Designing a nanobody against Hipma_1460

The starting design is a nanobody modelled against the edge of a strand, and the neighbouring helices and loops, of the UPF0102 protein Hipma_1460 from Hippea. All structures and outcomes here are model-based predictions, untested by experiment.

Target sequence: MLRLRKKDSNKIGRWAEEKAAHLLKNNGYTIIQRNFHCRDGEIDIIAQKGDLLVFIEVKARFDGSEPLEFVDLKKRSKIIKCAKFYMLKYKISDVDIRFDAIGIIKDATNWIKNAFMEE

Starting nanobody: QVQLVESGGGLVQAGGSLRLSCAASGFTSRVWRMEWYRQAPGKEREGVASIFTDGHGTRYADSVKGRFTISRDNAKNTVYLQMNSLKPEDTAVYYCNVVSINEDKPPRNYWGQGTQVTVSA

The two are predicted to dock like this:
Amino acid sequence: MLRLRKKDSNKIGRWAEEKAAHLLKNNGYTIIQRNFHCRDGEIDIIAQKGDLLVFIEVKARFDGSEPLEFVDLKKRSKIIKCAKFYMLKYKISDVDIRFDAIGIIKDATNWIKNAFMEE
Amino acid sequence: QVQLVESGGGLVQAGGSLRLSCAASGFTSRVWRMEWYRQAPGKEREGVASIFTDGHGTRYADSVKGRFTISRDNAKNTVYLQMNSLKPEDTAVYYCNVVSINEDKPPRNYWGQGTQVTVSA
Repeated sequence: MLRLRKKDSNKIGRWAEEKAAHLLKNNGYTIIQRNFHCRDGEIDIIAQKGDLLVFIEVKARFDGSEPLEFVDLKKRSKIIKCAKFYMLKYKISDVDIRFDAIGIIKDATNWIKNAFMEE
Repeated sequence: QVQLVESGGGLVQAGGSLRLSCAASGFTSRVWRMEWYRQAPGKEREGVASIFTDGHGTRYADSVKGRFTISRDNAKNTVYLQMNSLKPEDTAVYYCNVVSINEDKPPRNYWGQGTQVTVSA
């Protein structure tokens, strides 16, 4: 596996997030916010379709390697904590929530709906 | 530049009805949801109803469920609150709140000036 320089990784990450955002929009989702940062972690994309609010992790792999794990347990915990903070901060309640992962490998996409759940 | 204009408040007898309107203008970002809040004298401002502009989701405070209906006209960028079976405890200043979104920035809240609703026994 090639080691990507920091600048190259940022470009790939931004490209992957743009592709994921377009995929979501093409499937009827509204992008509420991208790159939400909180103390405990970050959420790449927050999107909504009807009464469903979705927190999306985007993974970009241009070298064709498969992730060892789509979203590891530590990252899942950080995303869940960050999502709870987001919902409190913006007074969001009475919606269904879902945590998804979208993998971008070259020109292929893999959208795993409900990739993990709050315990 | 952003303006929220509430109207439709007034004095009404218990059991009566009122329809509040909030016309939103001057937004350059997407309006995500529109909400009504109220504040009675000596109390904190509380949420009454909300509606998302995408997907038609609505939410009501328990105290108003079945009596109040939130709706919107996307073409006019206007939100309404139909208030039926009004009770003296519904007496408050009613505030419009609009939440706008921009994918790269946090959601932003905008508040109207409020309209008085008084329900007499």

Residues are numbered sequentially along each chain, not by an antibody scheme. In the binder's CDR1, Arg30 hydrogen-bonds to target Thr30, and Arg33 to the backbone of target Tyr90. Binder Trp32 lies against target Ile32 and Ile92 and hydrogen-bonds to target Gln48. In CDR2, Phe52 rests on target Val95, while Arg59 forms a salt bridge with target Asp94. In CDR3, Ile101 meets target Ile32 and Pro107 meets target Tyr90. Binder Glu103 leans on target Ile31, forms salt bridges with target Lys25 and Arg34, and shares a backbone hydrogen bond with Arg34.

Each candidate makes changes to the incumbent, the best binder so far, and is compared with it.

1. What happens when G55P, P106S and P107I are made together? They are predicted to be strongly deleterious, and the candidate has no reliable placement on the target. In the incumbent, Gly55 makes no lasting contact, Pro106 only grazes target Gln33 and Tyr90, and Pro107 rests against Tyr90. Stiffening CDR2 while removing two prolines from CDR3 may reshape both loops.

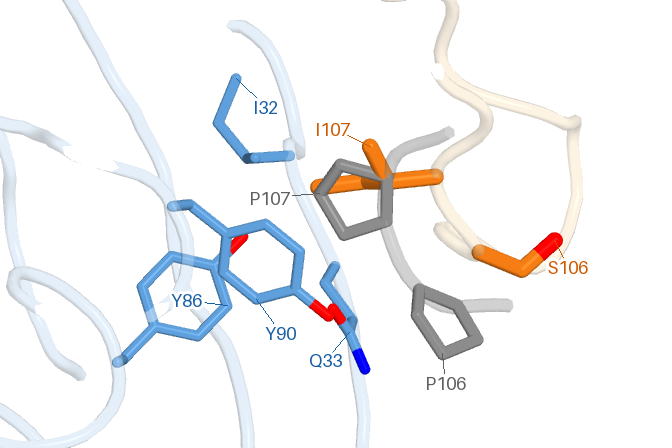
P107I and P106S are overlaid on the incumbent's pose near target Gln33 and Tyr90, with old side chains gray, new ones orange and target residues blue. Here and below, any dashes link polar atoms that lie close in one sampled model; the description keeps to bonds found in a majority of the models.

2. How does a candidate with G55L, I101V and P107D fare? The set is predicted to be strongly deleterious, leaving the binding position uncertain. Valine shortens the side chain that meets target Ile32, and aspartate puts a charge where proline lay against target Tyr90. An aromatic face generally suits a nonpolar partner better, but the three changes cannot be separated here.

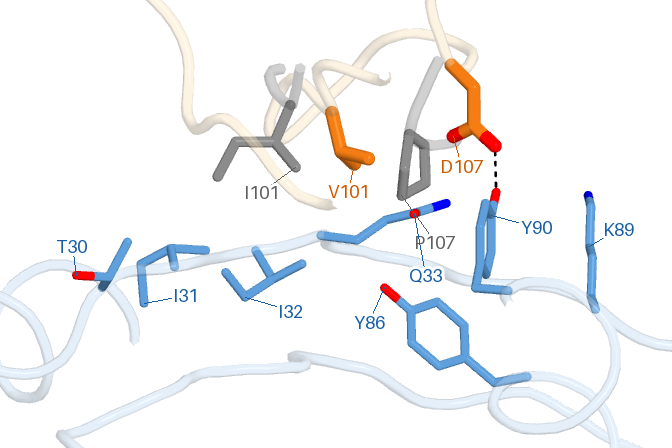
I101V and P107D are shown with target Ile32, Gln33 and Tyr90.

3. What do D54A, P106M and P107I do? Their predicted effect is strongly deleterious, with no well-defined complex. Binder Asp54 only brushes target Gly50, so it has little direct contact to lose. Methionine and isoleucine keep the CDR3 pair nonpolar, but lack the proline rings that may hold the loop against target Tyr90.

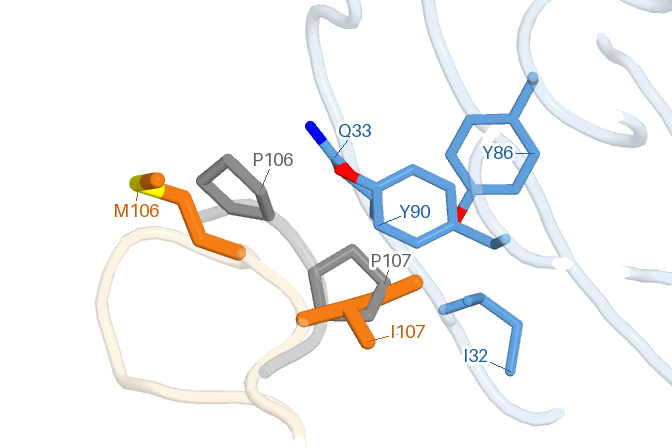
P107I and P106M are overlaid on the incumbent's pose beside target Gln33 and Tyr90.

4. What follows from pairing G55L with P107Y? This too is predicted to be strongly deleterious, and the binder finds no settled position. Tyrosine could in principle stack with target Tyr90, but it is much bulkier than proline. Leucine at 55, a position with no stable contact, might also disfavor a turn that glycine allows.

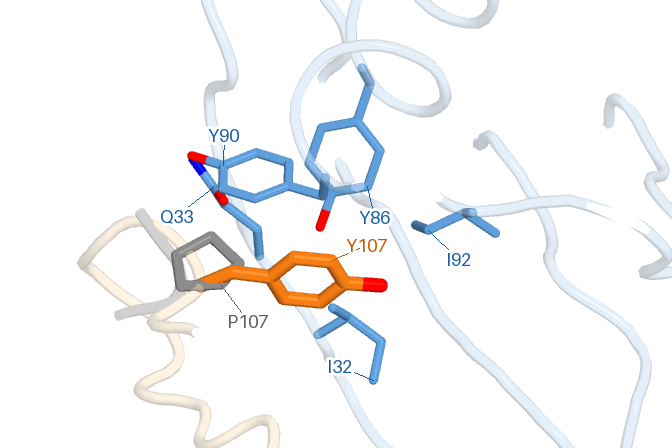
P107Y is shown among target Ile32, Tyr86, Tyr90 and Ile92.

5. How do F52Y and P107V compare with the incumbent? The pair is predicted to be strongly deleterious, giving no trustworthy arrangement. Tyrosine merely adds a hydroxyl to the ring that meets target Val95. Valine is close to proline in size but frees the backbone beside target Tyr90, making it the likelier cause, though neither change is tested alone.

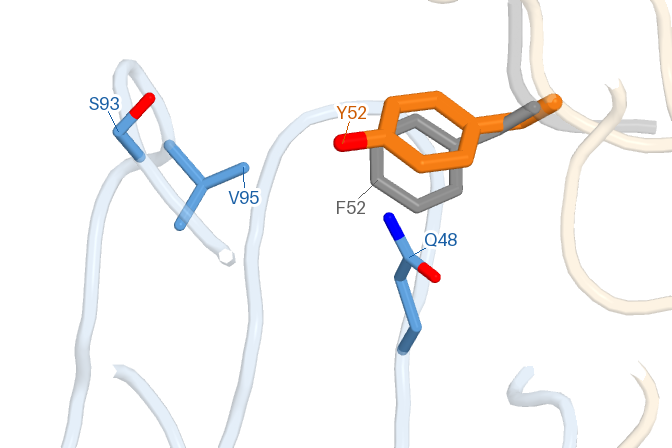
F52Y is overlaid on the incumbent's pose near target Gln48, Ser93 and Val95.

6. What is the effect of D54F with P106Y? A strongly deleterious one is predicted, and the binder cannot be placed with confidence. Both original residues sit at the fringe, Asp54 by target Gly50 and Pro106 by target Gln33 and Tyr90. Such light contacts do not explain the result, although large rings could crowd the interface or distort the loops.

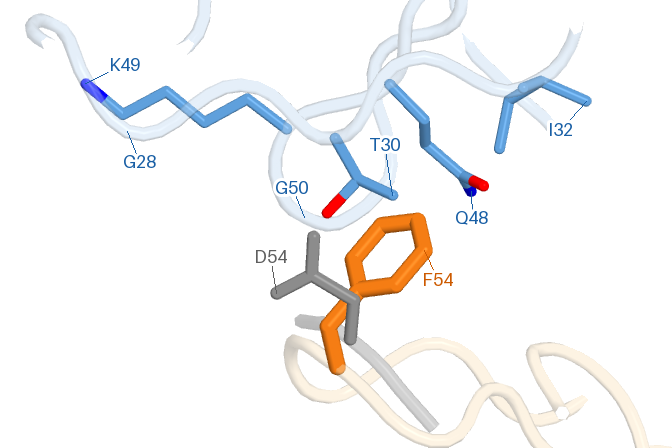
D54F is overlaid on the incumbent's pose near target Thr30, Gln48, Lys49 and Gly50.

7. Where do D54G, N102D and P107L lead? They are predicted to be strongly deleterious, with the docking left unresolved. Glycine removes the side chain near target Gly50, and aspartate adds charge where Asn102 skimmed the nonpolar target Ile32. Leucine replaces the proline at target Tyr90, as has some other residue in most candidates so far.

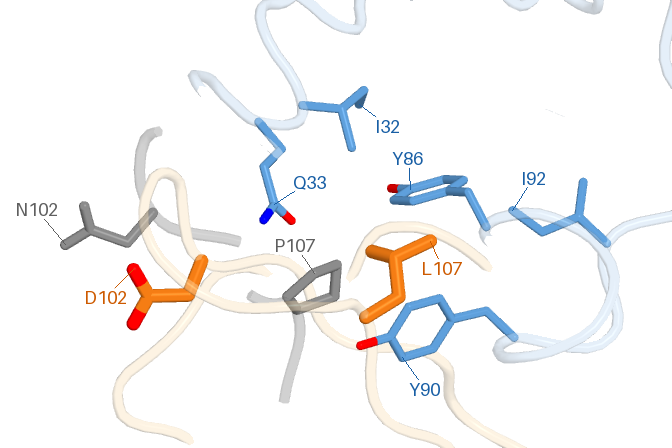
P107L and N102D are shown with target Ile32, Gln33 and Tyr90.

8. What about F52Y, D54N and E103D? Though each is conservative, together they are predicted to be strongly deleterious, and no dependable complex emerges. The first two alter residues near target Val95 and Gly50. Aspartate at 103 keeps the charge but is one carbon shorter, so it may be unable to reach both target Lys25 and Arg34 while the backbone stays paired.

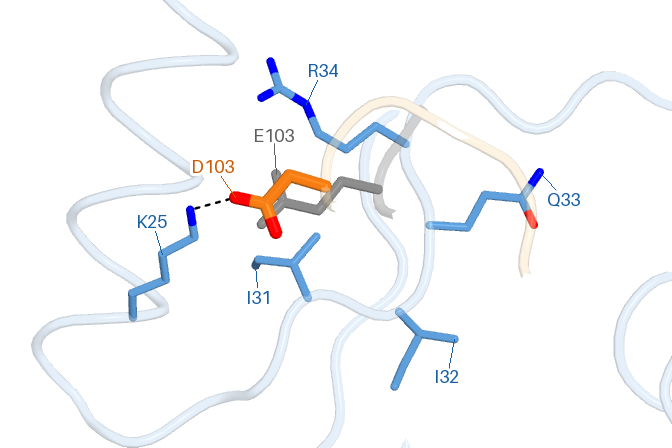
E103D is shown with target Lys25, Ile31 and Arg34.

9. How does the design respond to I101L and P106K? The changes are predicted to be strongly deleterious, leaving its orientation undetermined. Leucine moves the branch point of the side chain that meets target Ile32, which may spoil the fit. Lysine replaces a rigid residue near target Gln33 and Tyr90 with a flexible, charged one. Either could be responsible.

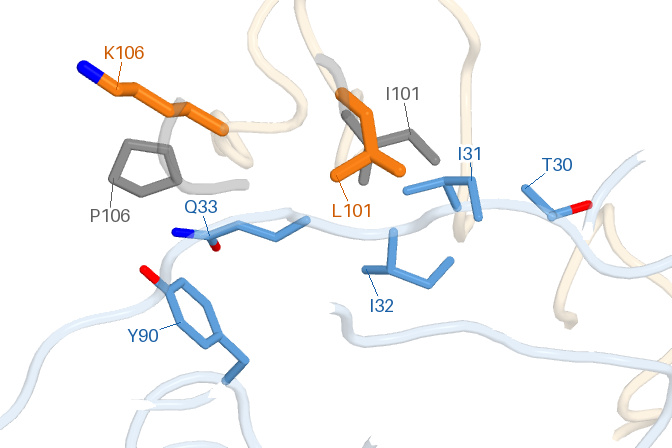
I101L and P106K are overlaid on the incumbent's pose near target Ile32, Gln33 and Tyr90.

10. What results from combining F52Y and I101V? The pair is predicted to be strongly beneficial, and both changes pass into a new incumbent. Tyr52 still rests on target Val95, and Val101 on target Ile32. Binder Asp54 now lies against target Gly50 and hydrogen-bonds to its backbone, and the backbone of binder His56 bonds to target Asp51, while Arg59 loses its packing against target Asp94.

The smaller valine and the added hydroxyl may let CDR2 settle closer, but the credit is shared. Both changes appeared in earlier deleterious sets, which suggests that their companions there were at fault.

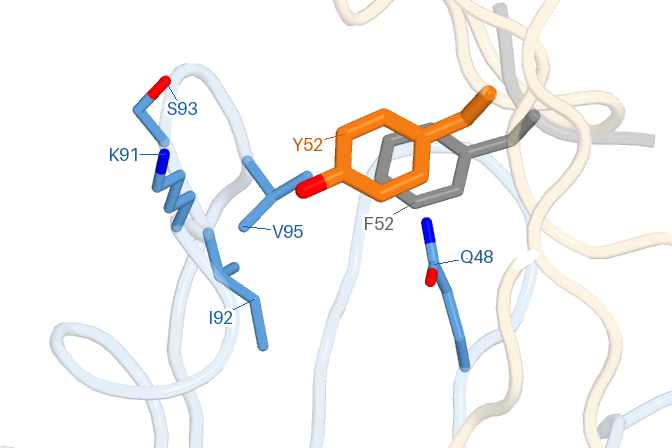
F52Y is shown with target Gln48, Ser93 and Val95.

11. What do S29T, R30K and D54Q bring? They are predicted to be beneficial, and all three join the incumbent. Thr29, like the serine, makes no lasting contact. Lys30 stays against target Thr30 but gives up the arginine's hydrogen bond. Gln54 now bonds to that threonine, keeps the bond to the backbone of target Gly50, and extends along target Gln48 and Lys49.

Elsewhere, the backbone of binder Thr58 bonds to target Asp94, and binder Asp104 gains a salt bridge with target Arg34. Glutamine's longer reach and ability to both donate and accept hydrogen bonds plausibly help, though its effect is not isolated.

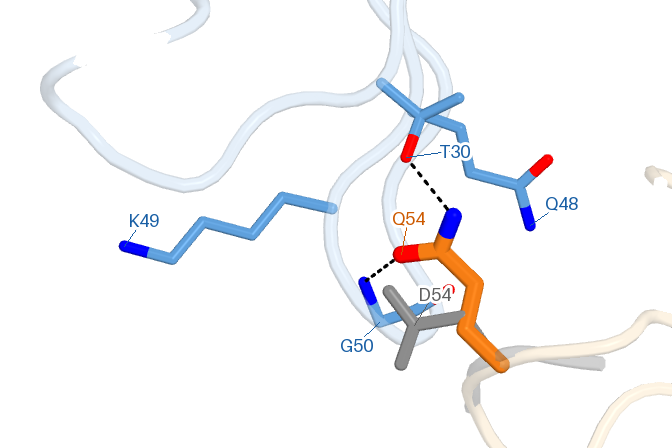
D54Q is shown with target Thr30, Gln48, Lys49 and Gly50.

12. How do Q54G and V101S affect this incumbent? The prediction is strongly deleterious, with no clear binding mode. Glycine removes the side chain that spanned target Thr30 and Gln48 to Gly50. Serine offers a small polar group where valine covered target Ile32. The candidate thus probably weakens two separate parts of the interface.

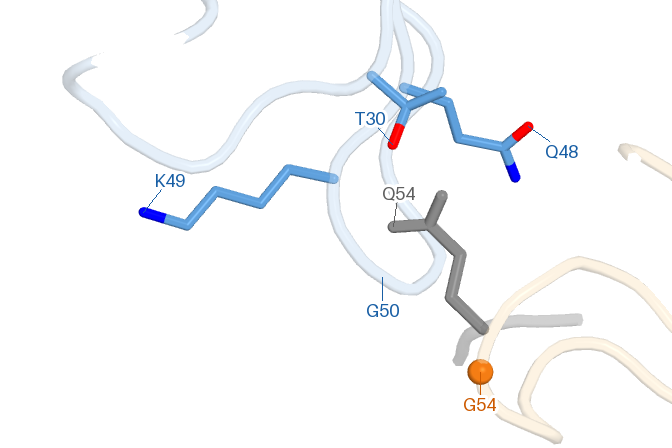
Q54G is shown with target Thr30, Gln48, Lys49 and Gly50.

13. What comes of Y52G, E103D and D104N? They are predicted to be strongly deleterious, and the binder's position becomes uncertain. In the incumbent, Tyr52 both covers target Val95 and hydrogen-bonds to the backbone of target Ser93, and glycine has no side chain for either role. The other changes shorten one acid and neutralize another, likely undermining the salt bridges to target Lys25 and Arg34.

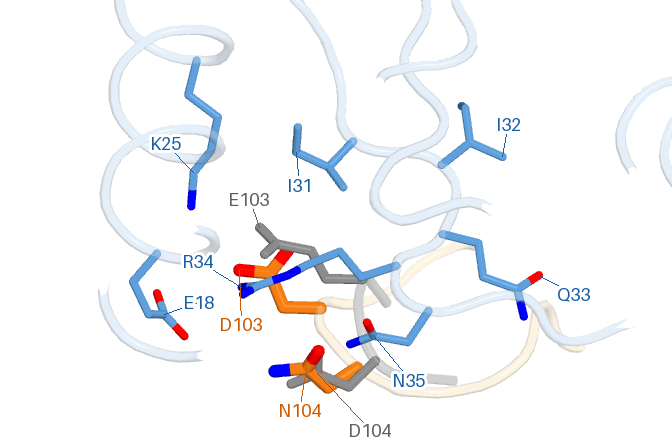
E103D and D104N are overlaid on the incumbent's pose near target Lys25 and Arg34.

14. How does the combination Y52I, D104E and K105D perform? It is predicted to be strongly deleterious. Ile52 loses the tyrosine's contacts with target Ser93 and Val95, and only skims target Gln48, Gly50 and Asp51. Binder Gln54 also loses its packing on target Gln48 and Lys49 and its bond to Gly50, suggesting that the ring helps seat CDR2.

Glu104 keeps the negative charge but not the salt bridge to target Arg34, so length seems to matter. Position 105 just brushes target Ile32 and Gln33 with either charge.

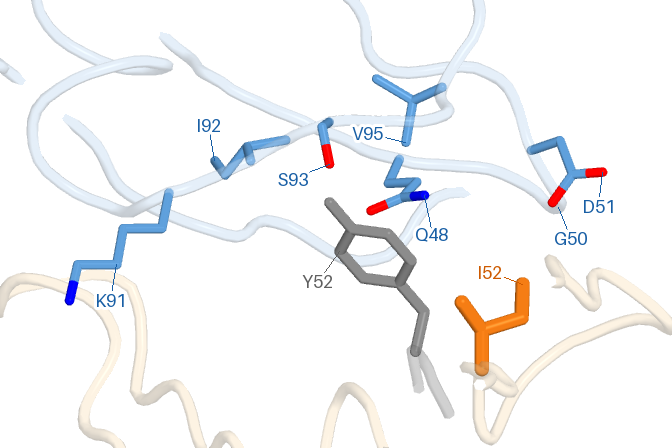
Y52I is shown with target Gln48, Gly50, Asp51, Ser93 and Val95.

15. What is the outcome of K30T, E103F and P106N? The set is predicted to be deleterious. The binder's new Thr30 still touches the target's Thr30. Phe103 lies against target Ala21, His22, Lys25 and Ile31, but the glutamate's salt bridges and backbone bond are gone. Binder Asp104 now sits near target Glu18, a like charge.

Binder Asn106 gains a hydrogen bond to target Gln33, Pro107 also meets Gln33, and Arg59 meets target Lys91. These additions apparently do not make up for the lost charge pairing.

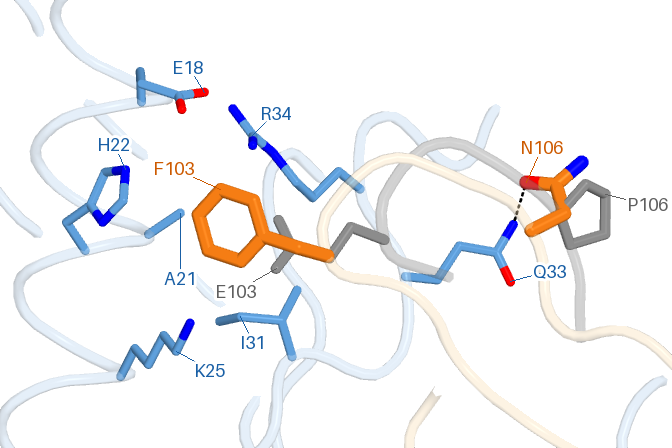
E103F and P106N are shown with target Ala21, His22, Lys25, Ile31, Gln33 and Arg34.

16. What happens with V101K, D104Y and P106S? They are predicted to be strongly deleterious, yielding no convincing complex. Lysine brings a long, charged side chain to the nonpolar target Ile32, and tyrosine cannot reproduce the salt bridge to target Arg34. Serine may also loosen the loop near target Gln33 and Tyr90.

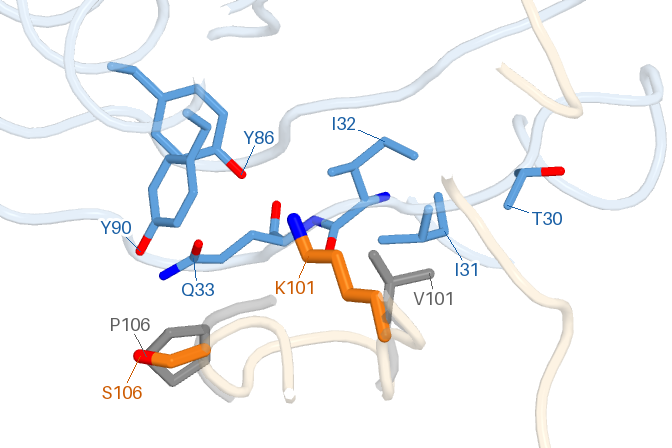
V101K and P106S are overlaid on the incumbent's pose near target Ile32, Gln33 and Tyr90.

17. How do V101A, E103F and D104N fare? Their effect is predicted to be strongly deleterious, with no reliable docking. Alanine offers less surface to target Ile32, and the other changes remove both acids that pair with target Arg34. Candidate 15 keeps a defined position with Phe103, so the accompanying changes probably add to the damage.

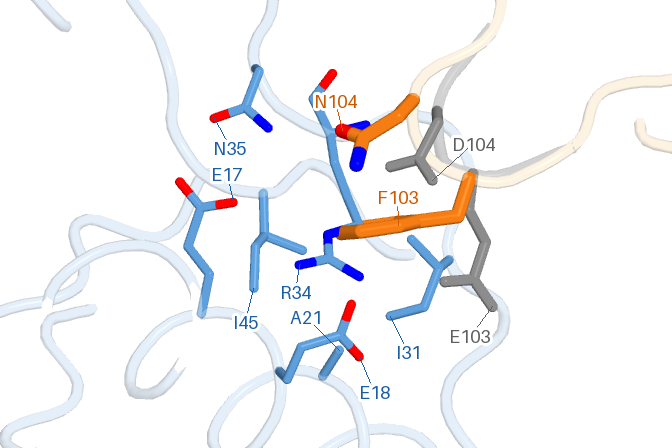
E103F and D104N are overlaid on the incumbent's pose near target Glu18, Ile31 and Arg34.

The best design overall is candidate 11, which carries S29T, R30K, F52Y, D54Q and I101V. It is predicted to be a large improvement on the start, with moderate confidence in the modelled interface.

Final nanobody: QVQLVESGGGLVQAGGSLRLSCAASGFTTKVWRMEWYRQAPGKEREGVASIYTQGHGTRYADSVKGRFTISRDNAKNTVYLQMNSLKPEDTAVYYCNVVSVNEDKPPRNYWGQGTQVTVSA

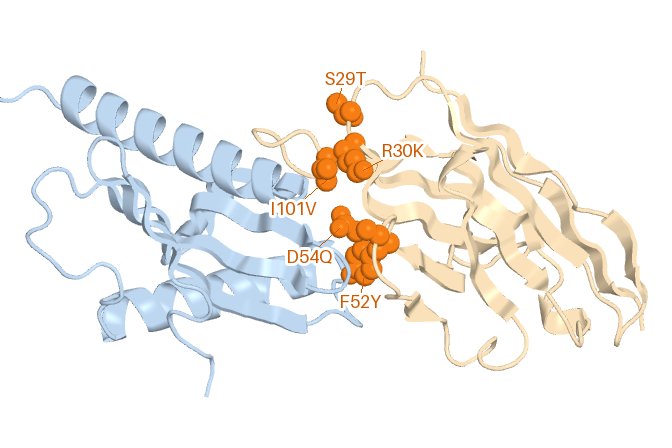
The final complex is shown with the target pale blue, the binder pale orange and side chains that differ from the start as orange spheres.

The predictions favor a binder that covers target Ile32 with Trp32 and a compact, branched, nonpolar residue such as Val101. In CDR2 they favor tyrosine at 52, against target Val95 and Ser93, and a long, neutral, polar glutamine at 54, reaching target Thr30 and Gly50. Binder His56 and Thr58 add hydrogen bonds to target Asp51 and Asp94. In CDR3, target Lys25 and Arg34 call for acids of suitable length, glutamate at 103 and aspartate at 104. Target Tyr90 is served by binder Arg33 and Pro107.

The predictions disfavor removing the ring at 52, putting polar or very small residues at 101, and resizing or neutralizing the acids. Every candidate that replaces binder Gly55, Pro106 or Pro107 also falls behind, so these are best kept. Because all changes come in groups, these preferences are inferences about individual positions.